Nanobody design against a bacterial DNA alkylation repair enzyme

The target, a bacterial DNA alkylation repair enzyme: MASIRSDEYYVNMMIVWYFATVLAKQYKAALPYIQEQRLEKWTHNKAIQKAIESYRIGDEAKTYLRTLKVK

The starting nanobody, numbered sequentially along its chain: QVQLQESGGGLVQAGGSLRLSCAASEHTSSDIILGWFRQAPGKEREFVAAINLIDGTAYYADSVKGRFTISRDNAKRTQYLQMSSLKPEDTAVYYCAALYRDIDGGRLYIKAYWGQGTQVTVSS

The two are predicted to dock like this:
Amino acid sequence: MASIRSDEYYVNMMIVWYFATVLAKQYKAALPYIQEQRLEKWTHNKAIQKAIESYRIGDEAKTYLRTLKVK
Amino acid sequence: QVQLQESGGGLVQAGGSLRLSCAASEHTSSDIILGWFRQAPGKEREFVAAINLIDGTAYYADSVKGRFTISRDNAKRTQYLQMSSLKPEDTAVYYCAALYRDIDGGRLYIKAYWGQGTQVTVSS
Repeated sequence: MASIRSDEYYVNMMIVWYFATVLAKQYKAALPYIQEQRLEKWTHNKAIQKAIESYRIGDEAKTYLRTLKVK
Repeated sequence: QVQLQESGGGLVQAGGSLRLSCAASEHTSSDIILGWFRQAPGKEREFVAAINLIDGTAYYADSVKGRFTISRDNAKRTQYLQMSSLKPEDTAVYYCAALYRDIDGGRLYIKAYWGQGTQVTVSS
């Protein structure tokens, strides 16, 4: 990861930032996009991880979001 | 197709200021993140600043924090990077970027567009 930096890397990081933000600010409206979005696996899991680190998201939502990570 | 065009680059003495502009060729109400990146000769492109249009939050690279300000004029479809207290190490080609939501067939897609770049040169 660190040895391969490109426009796609920065685009993926901005996508992560977008989804983490909408999950924190508009959880119920944003959740279907996470459930239905076919993001690249790293981007999907990273967005969830960033969201669950937010103090703005309640514990029940964090627990559910952890179940949406993909292996 | 959206095209981004930067302007406002040029030669400036250290300590000086410049304002970069980035205009979109078409109106879109679906933009979600606006950003600026830069690339010095022989180096990888690096993040400079971005603004999240969902909540208006702006983030800056540590190297420019306190000196650069990103903003957007919605009416003109233009984003700006105000640069002050410029240093020779800020010399680079600066690129604007925009991420847009696109919904096709009920599915959400995120598309990224890049400008062509504008040269900023800071002399000592």

All structures and binding effects described here come from computer prediction, not from experiments.

1. Q: How does D55F+L99V, in CDR2 and CDR3, compare with the starting design, the first parent? A: It ranks worse. The binder's Asp55 only grazes target Thr21 and Lys25, while its Leu99 rests against target Met14 and Ile15. The shorter valine may leave a gap there, but the candidate cannot be placed reliably, and neither change is tested alone.

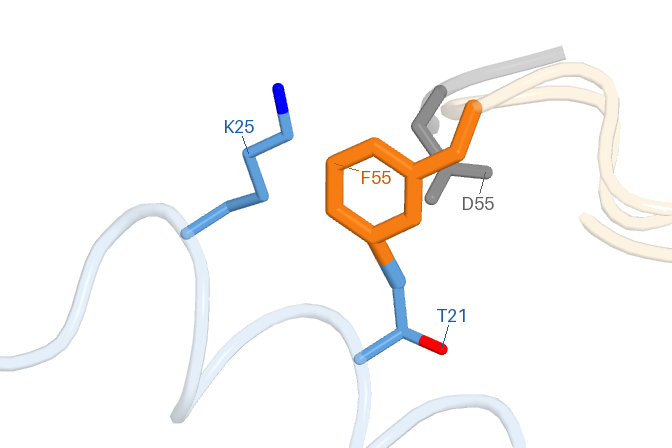
D55F near target Thr21 and Lys25, with the old side chain gray, the new one orange and target residues blue. Dashes in these pictures mark polar contacts in a single prediction; the discussion ignores those that don't recur across predictions.

2. Q: What does N52Y do in CDR2? A: It makes a poorer predicted binder. The parent's Asn52 lies against target Trp17 and hydrogen-bonds to target Thr21. The candidate's docking is uncertain, so one can only infer that tyrosine is too long to reproduce this close polar contact.

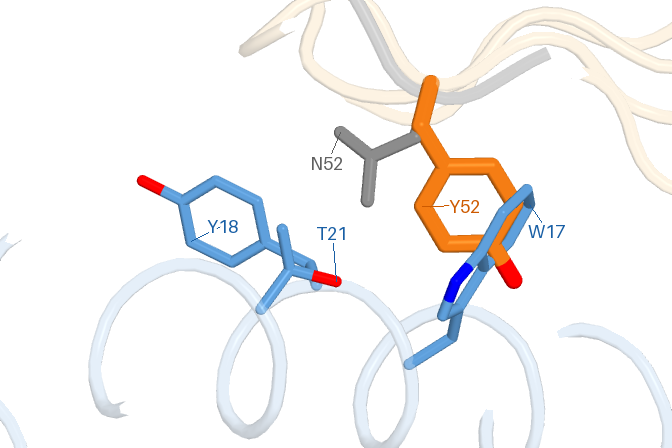
N52Y laid onto the parent's pose, with target Trp17, Tyr18 and Thr21.

3. Q: How does I33M+N52T+I54N, spanning CDR1 and CDR2, fare? A: It scores below the parent. The binder's Ile33 covers target Met14, Trp17 and Tyr18, and its Ile54 covers target Tyr18, Thr21 and Val22. Polar asparagine may suit that largely hydrophobic patch poorly, and threonine may miss Asn52's hydrogen bond. No dependable binding arrangement emerges to check either idea.

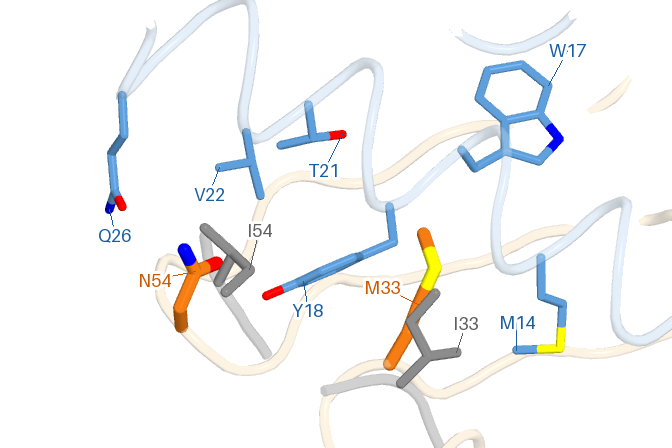
I33M and I54N, with target Met14, Trp17, Tyr18, Thr21, Val22 and Gln26.

4. Q: What about I33M alone? A: It is predicted to bind better and becomes the parent. Methionine meets the same target residues as isoleucine, Met14, Trp17 and Tyr18, and its flexible, unbranched chain may fit among them more easily. The framework contacts shift too: binder Glu44 gains a hydrogen bond to the backbone of target Ser6, and binder Phe37 and Arg45 settle against target Asp7, which binder Trp114 leaves.

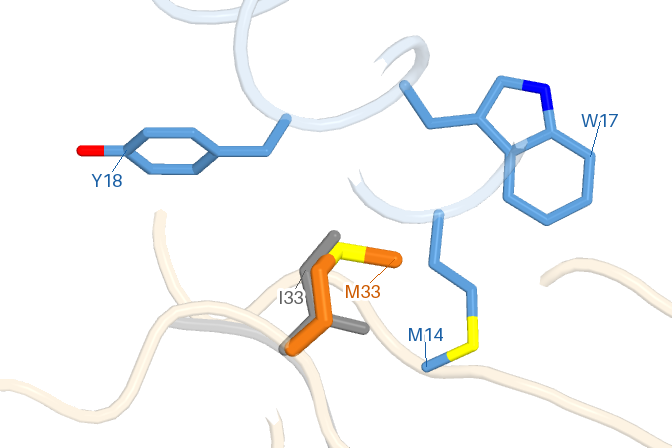
I33M among target Met14, Trp17 and Tyr18.

5. Q: Where does M33I+I54F+L99F, with a change in each CDR, rank? A: Far below the parent. Restored Ile33 keeps methionine's partners. The binder's Phe54 reaches target Lys25 and Gln26 but leaves Thr21, while its Phe99 keeps target Val11 and Met14 but loses Ile15. The rings may be too bulky for these sites, although the candidate also undoes the helpful Met33.

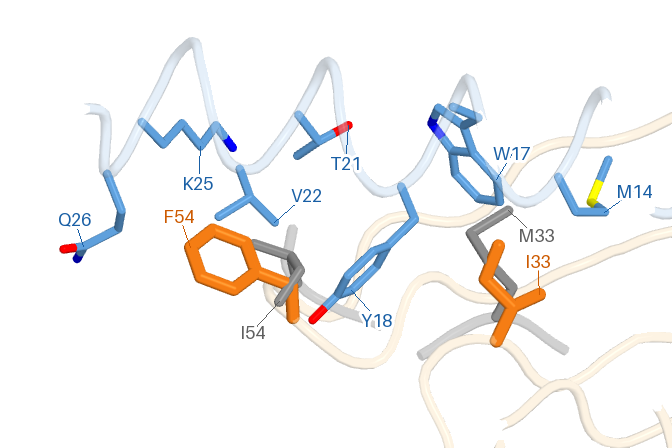
I54F and M33I, with target Met14, Trp17, Tyr18, Thr21, Val22, Lys25 and Gln26.

6. Q: What follows from N52T+I110F, in CDR2 and CDR3? A: The candidate comes out behind in the prediction. The binder's Thr52 still touches target Thr21, but without the hydrogen bond. Its Phe110 adds target Tyr18 to isoleucine's partners, Ile15 and Phe19, while its Met33 loses target Met14. The missing bond is a plausible cost, since the other candidates replacing Asn52 also fall behind.

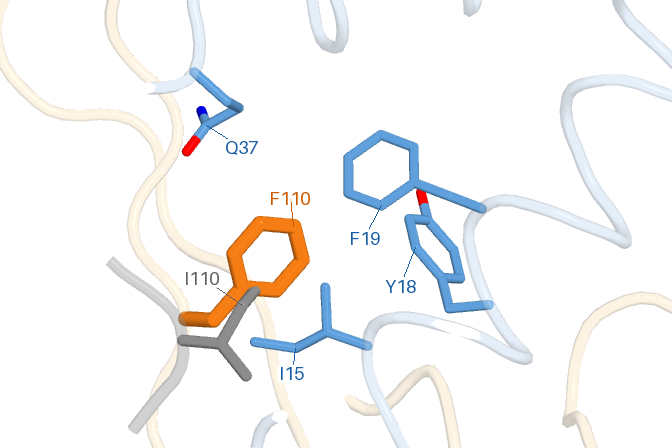
I110F with target Ile15, Tyr18, Phe19 and Gln37.

7. Q: How does A50Y+G106Q, in CDR2 and CDR3, compare? A: It is a much poorer predicted binder. The parent's small Ala50 sits against target Met14, whereas tyrosine meets target Trp17 instead. Binder Gly106 brushes target Arg38, and glutamine finds no lasting partner. Binder Glu44 also loses target Ser6, suggesting that added bulk shifts how the nanobody sits.

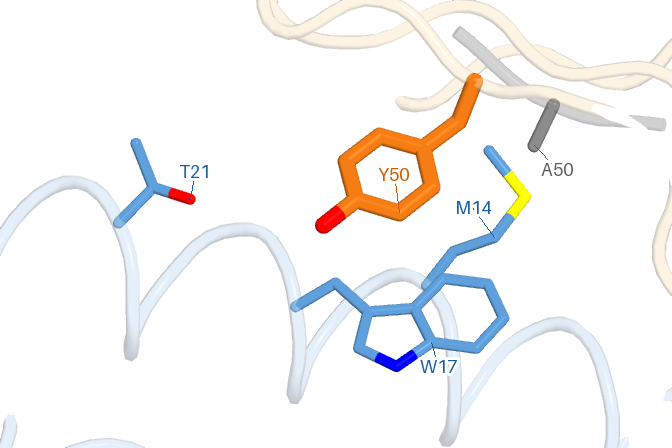
A50Y with target Met14, Trp17 and Thr21.

8. Q: What is the effect of L34F+L99A, in CDR1 and CDR3? A: The candidate ranks far worse. The parent's Leu34 hardly reaches target Met14, but its Leu99 lies against target Val11, Met14 and Ile15. Alanine probably gives up much of that hydrophobic contact, and phenylalanine could crowd the nanobody's own interior. The modelled complex is too uncertain to confirm either.

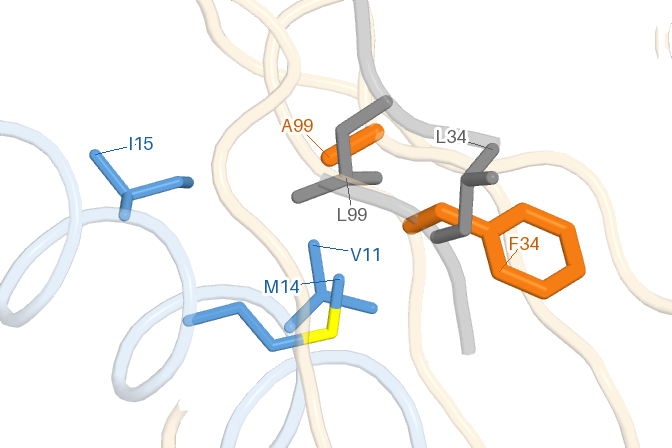
L99A and L34F, with target Val11, Met14 and Ile15.

9. Q: How does I54V+R101L, in CDR2 and CDR3, fare? A: It scores above the parent, and both changes are kept. The binder's smaller Val54 retains target Tyr18, Thr21 and Val22. Where binder Arg101 only skims target Tyr18, leucine nestles against it. A hydrophobic side chain beside that ring is a plausible gain, though the two changes are not separated.

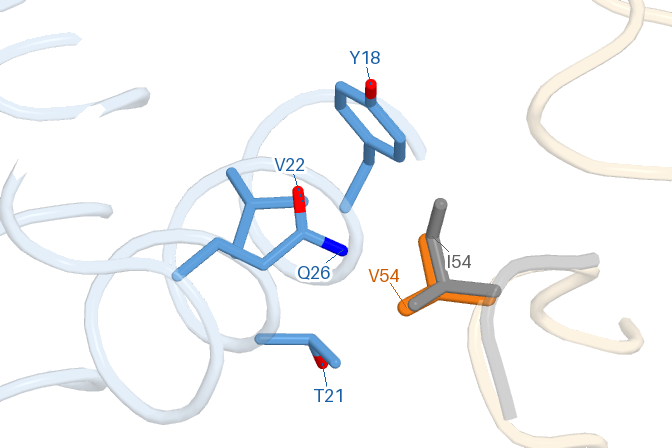
I54V with target Tyr18, Thr21, Val22 and Gln26.

10. Q: What does G35P do at the end of CDR1? A: It is predicted to bind far worse. The binder's Gly35 scarcely meets target Met14, and proline makes fuller contact. However, binder Ala50 loses that same methionine, and binder Arg45 loses its backbone hydrogen bond with target Asp7. Proline lacks a backbone NH and may distort the strand supporting this face.

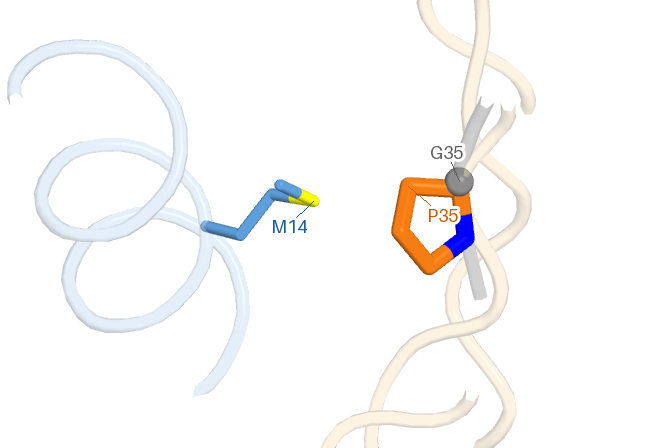
G35P beside target Met14.

11. Q: And Y59V, in CDR2? A: It comes out far behind in the prediction. The parent's Tyr59 lies against target Trp17, an aromatic pairing that valine is probably too short to replace. That remains an inference, because the candidate has no trustworthy docked position.

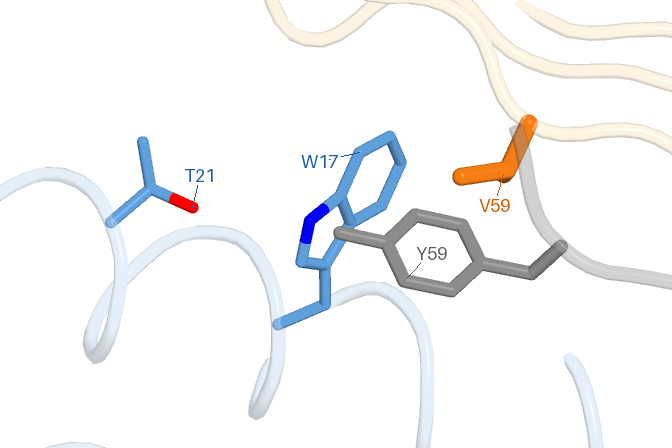
Y59V with target Trp17 and Thr21.

12. Q: How does L108R+I110P, both in CDR3, compare? A: It ranks better and is the new parent. Binder Leu108 contacts target Phe19, Tyr33 and Arg38, whereas arginine only grazes the latter two. Binder Pro110 keeps isoleucine's contact with target Ile15 and adds Leu39. Proline may hold the loop in a useful shape, but the contacts do not explain why the looser Arg108 is tolerated.

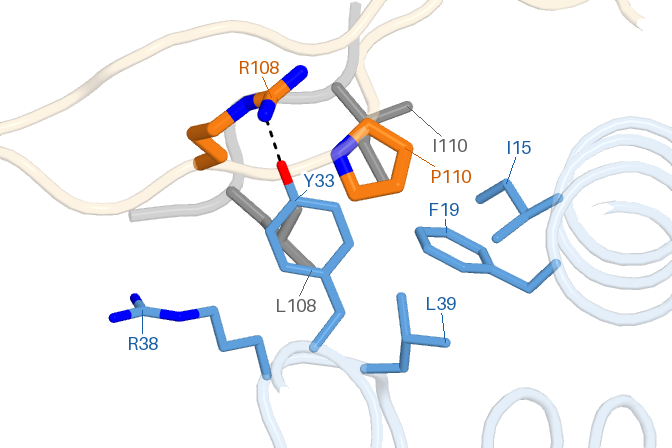
L108R and I110P, with target Ile15, Phe19, Tyr33, Arg38 and Leu39.

13. Q: What comes of L34A+I103D+Y109V, in CDR1 and CDR3? A: A better predicted binder, with all three changes carried forward. Binder position 34 stays marginal to target Met14, and position 103 has no persistent partner before or after. Unlike the old tyrosine, binder Val109 rests against target Arg38, to which binder Arg108 gains a backbone hydrogen bond. Closer seating of CDR3 may explain the gain, though no single change can be credited.

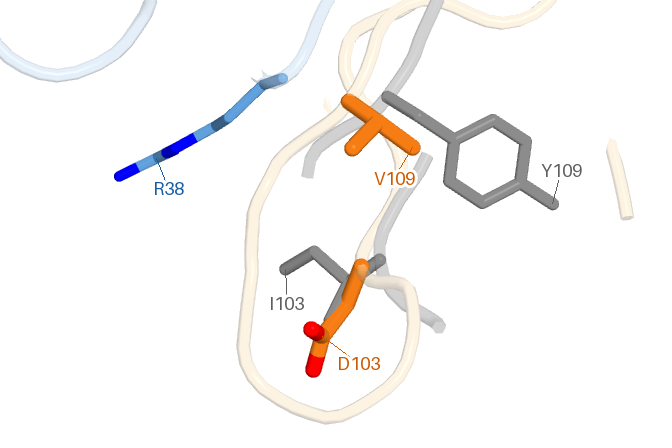
Y109V and I103D, with target Arg38.

14. Q: How does A34M+G35P, both in CDR1, fare? A: It scores far below the parent. Binder Met34 loses alanine's faint touch on target Met14, while Pro35 again presses against that residue. Binder Met33 loses target Tyr18, and binder Glu44 loses target Ser6. Since G35P alone is also very costly, proline is the likely cause.

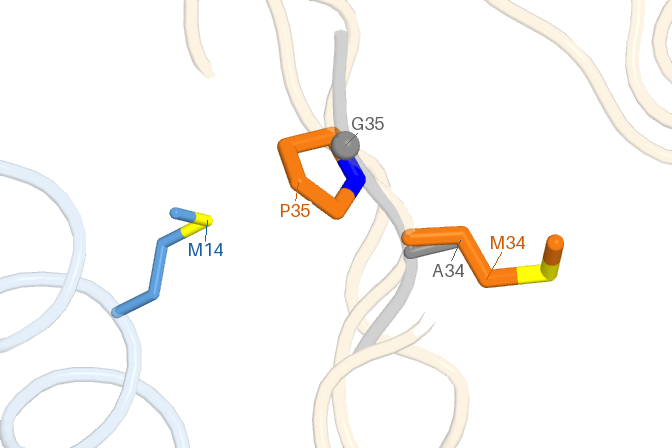
G35P and A34M, with target Met14.

15. Q: Where does L99I+P110I, both in CDR3, rank? A: Below the parent. Binder Ile99 keeps target Met14 but loses Ile15, and binder Ile110 keeps target Ile15 while trading Leu39 for Phe19. Binder Arg45 also loses its backbone hydrogen bond with target Asp7. Both changes remain hydrophobic, so side-chain shape or loop rigidity probably matters here.

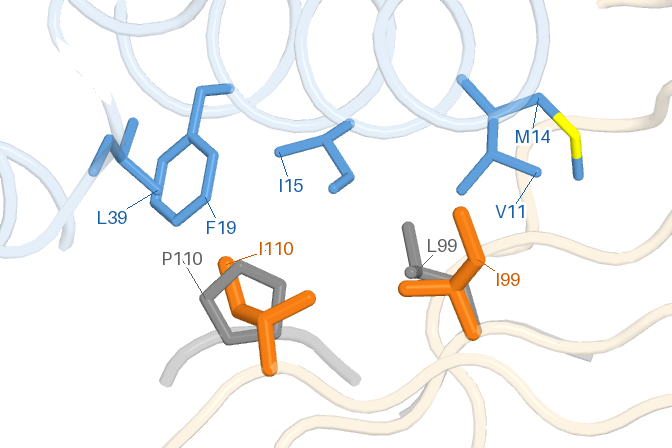
P110I and L99I, with target Val11, Met14, Ile15, Phe19 and Leu39.

16. Q: What does R107Y+R108V do in CDR3? A: The candidate is predicted to bind worse. Replacing binder Arg107 removes a positive charge near target Arg38, and the tyrosine contacts Arg38 and Leu39 and hydrogen-bonds to the backbone of target Glu40. Binder Val108 retains target Tyr33 and a backbone bond to Arg38, and adds Leu39, which binder Pro110 loses. These mostly favorable-looking contacts do not explain the result.

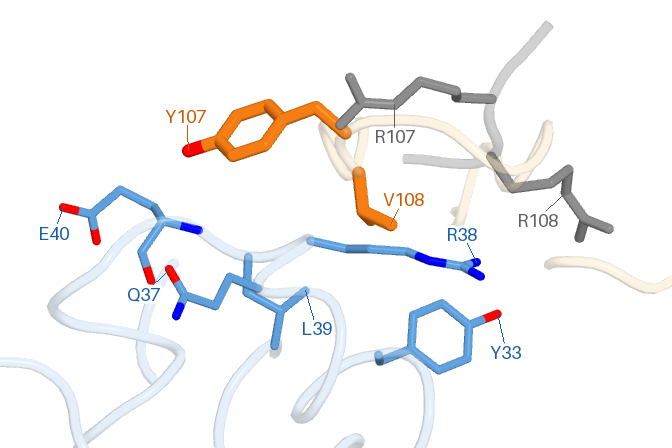
R107Y and R108V, with the parent laid onto the new pose and target Tyr33, Gln37, Arg38, Leu39 and Glu40 drawn.

17. Q: How does A50I+L101I, in CDR2 and CDR3, compare? A: It ranks far worse. Binder Ile50 adds target Trp17 to alanine's contact with Met14, but binder Ile101 loses leucine's hold on target Tyr18 and Tyr33. As in the candidate containing A50Y, binder Glu44 leaves target Ser6 and binder Phe37 leaves target Asp7. Crowding at 50 and lost contact at 101 may both contribute.

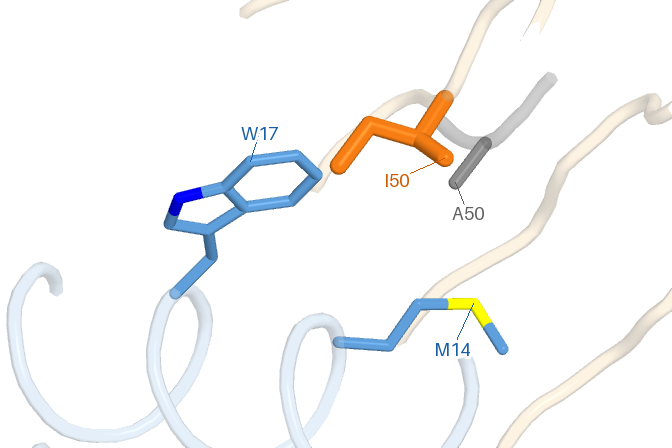
A50I with target Met14 and Trp17.

Candidate 13 is the best overall and ranks far better than the start, with a confidently predicted interface. It carries I33M+L34A+I54V+R101L+I103D+L108R+Y109V+I110P.

Its sequence: QVQLQESGGGLVQAGGSLRLSCAASEHTSSDIMAGWFRQAPGKEREFVAAINLVDGTAYYADSVKGRFTISRDNAKRTQYLQMSSLKPEDTAVYYCAALYLDDDGGRRVPKAYWGQGTQVTVSS

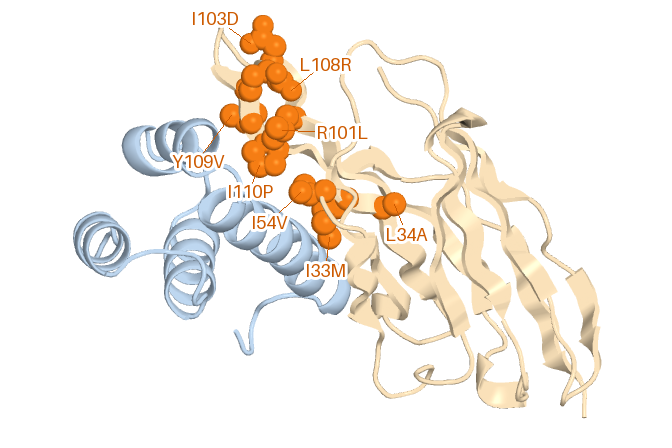
The whole final complex, with the target pale blue, the binder pale orange and side chains that differ from the start as orange spheres.

What does this target want from a binder? The predictions favor closely fitted hydrophobic side chains along its helical surface from Tyr10 to Val22. On the binder, that means flexible methionine at 33 against target Met14, Trp17 and Tyr18, aromatic Tyr59 against target Trp17, and a modest aliphatic residue such as valine at 54. Leucine is favored at 99, against target Met14 and Ile15, and at 101, against target Tyr18 and Tyr33. In the framework, binder Phe37 and Phe47 cover target Tyr10.

Polar contacts border this patch in the best model. Binder Asn52 hydrogen-bonds to target Thr21, Glu44 bonds to the backbone of target Ser6, and Arg45 and Asp55 form salt bridges with target Asp7 and Lys25, respectively. Binder Arg108, Val109 and Pro110 seat CDR3 against the target's Arg38 and Leu39.

The predictions argue against proline at binder position 35, tyrosine at 52 and valine at 59, each tested alone. Less directly, since the evidence comes from combined changes, they disfavor enlarging Ala50, replacing Leu99 or Pro110, and putting asparagine or phenylalanine at 54. Extra local contact often fails to improve predicted binding, especially when contacts elsewhere on the interface are lost.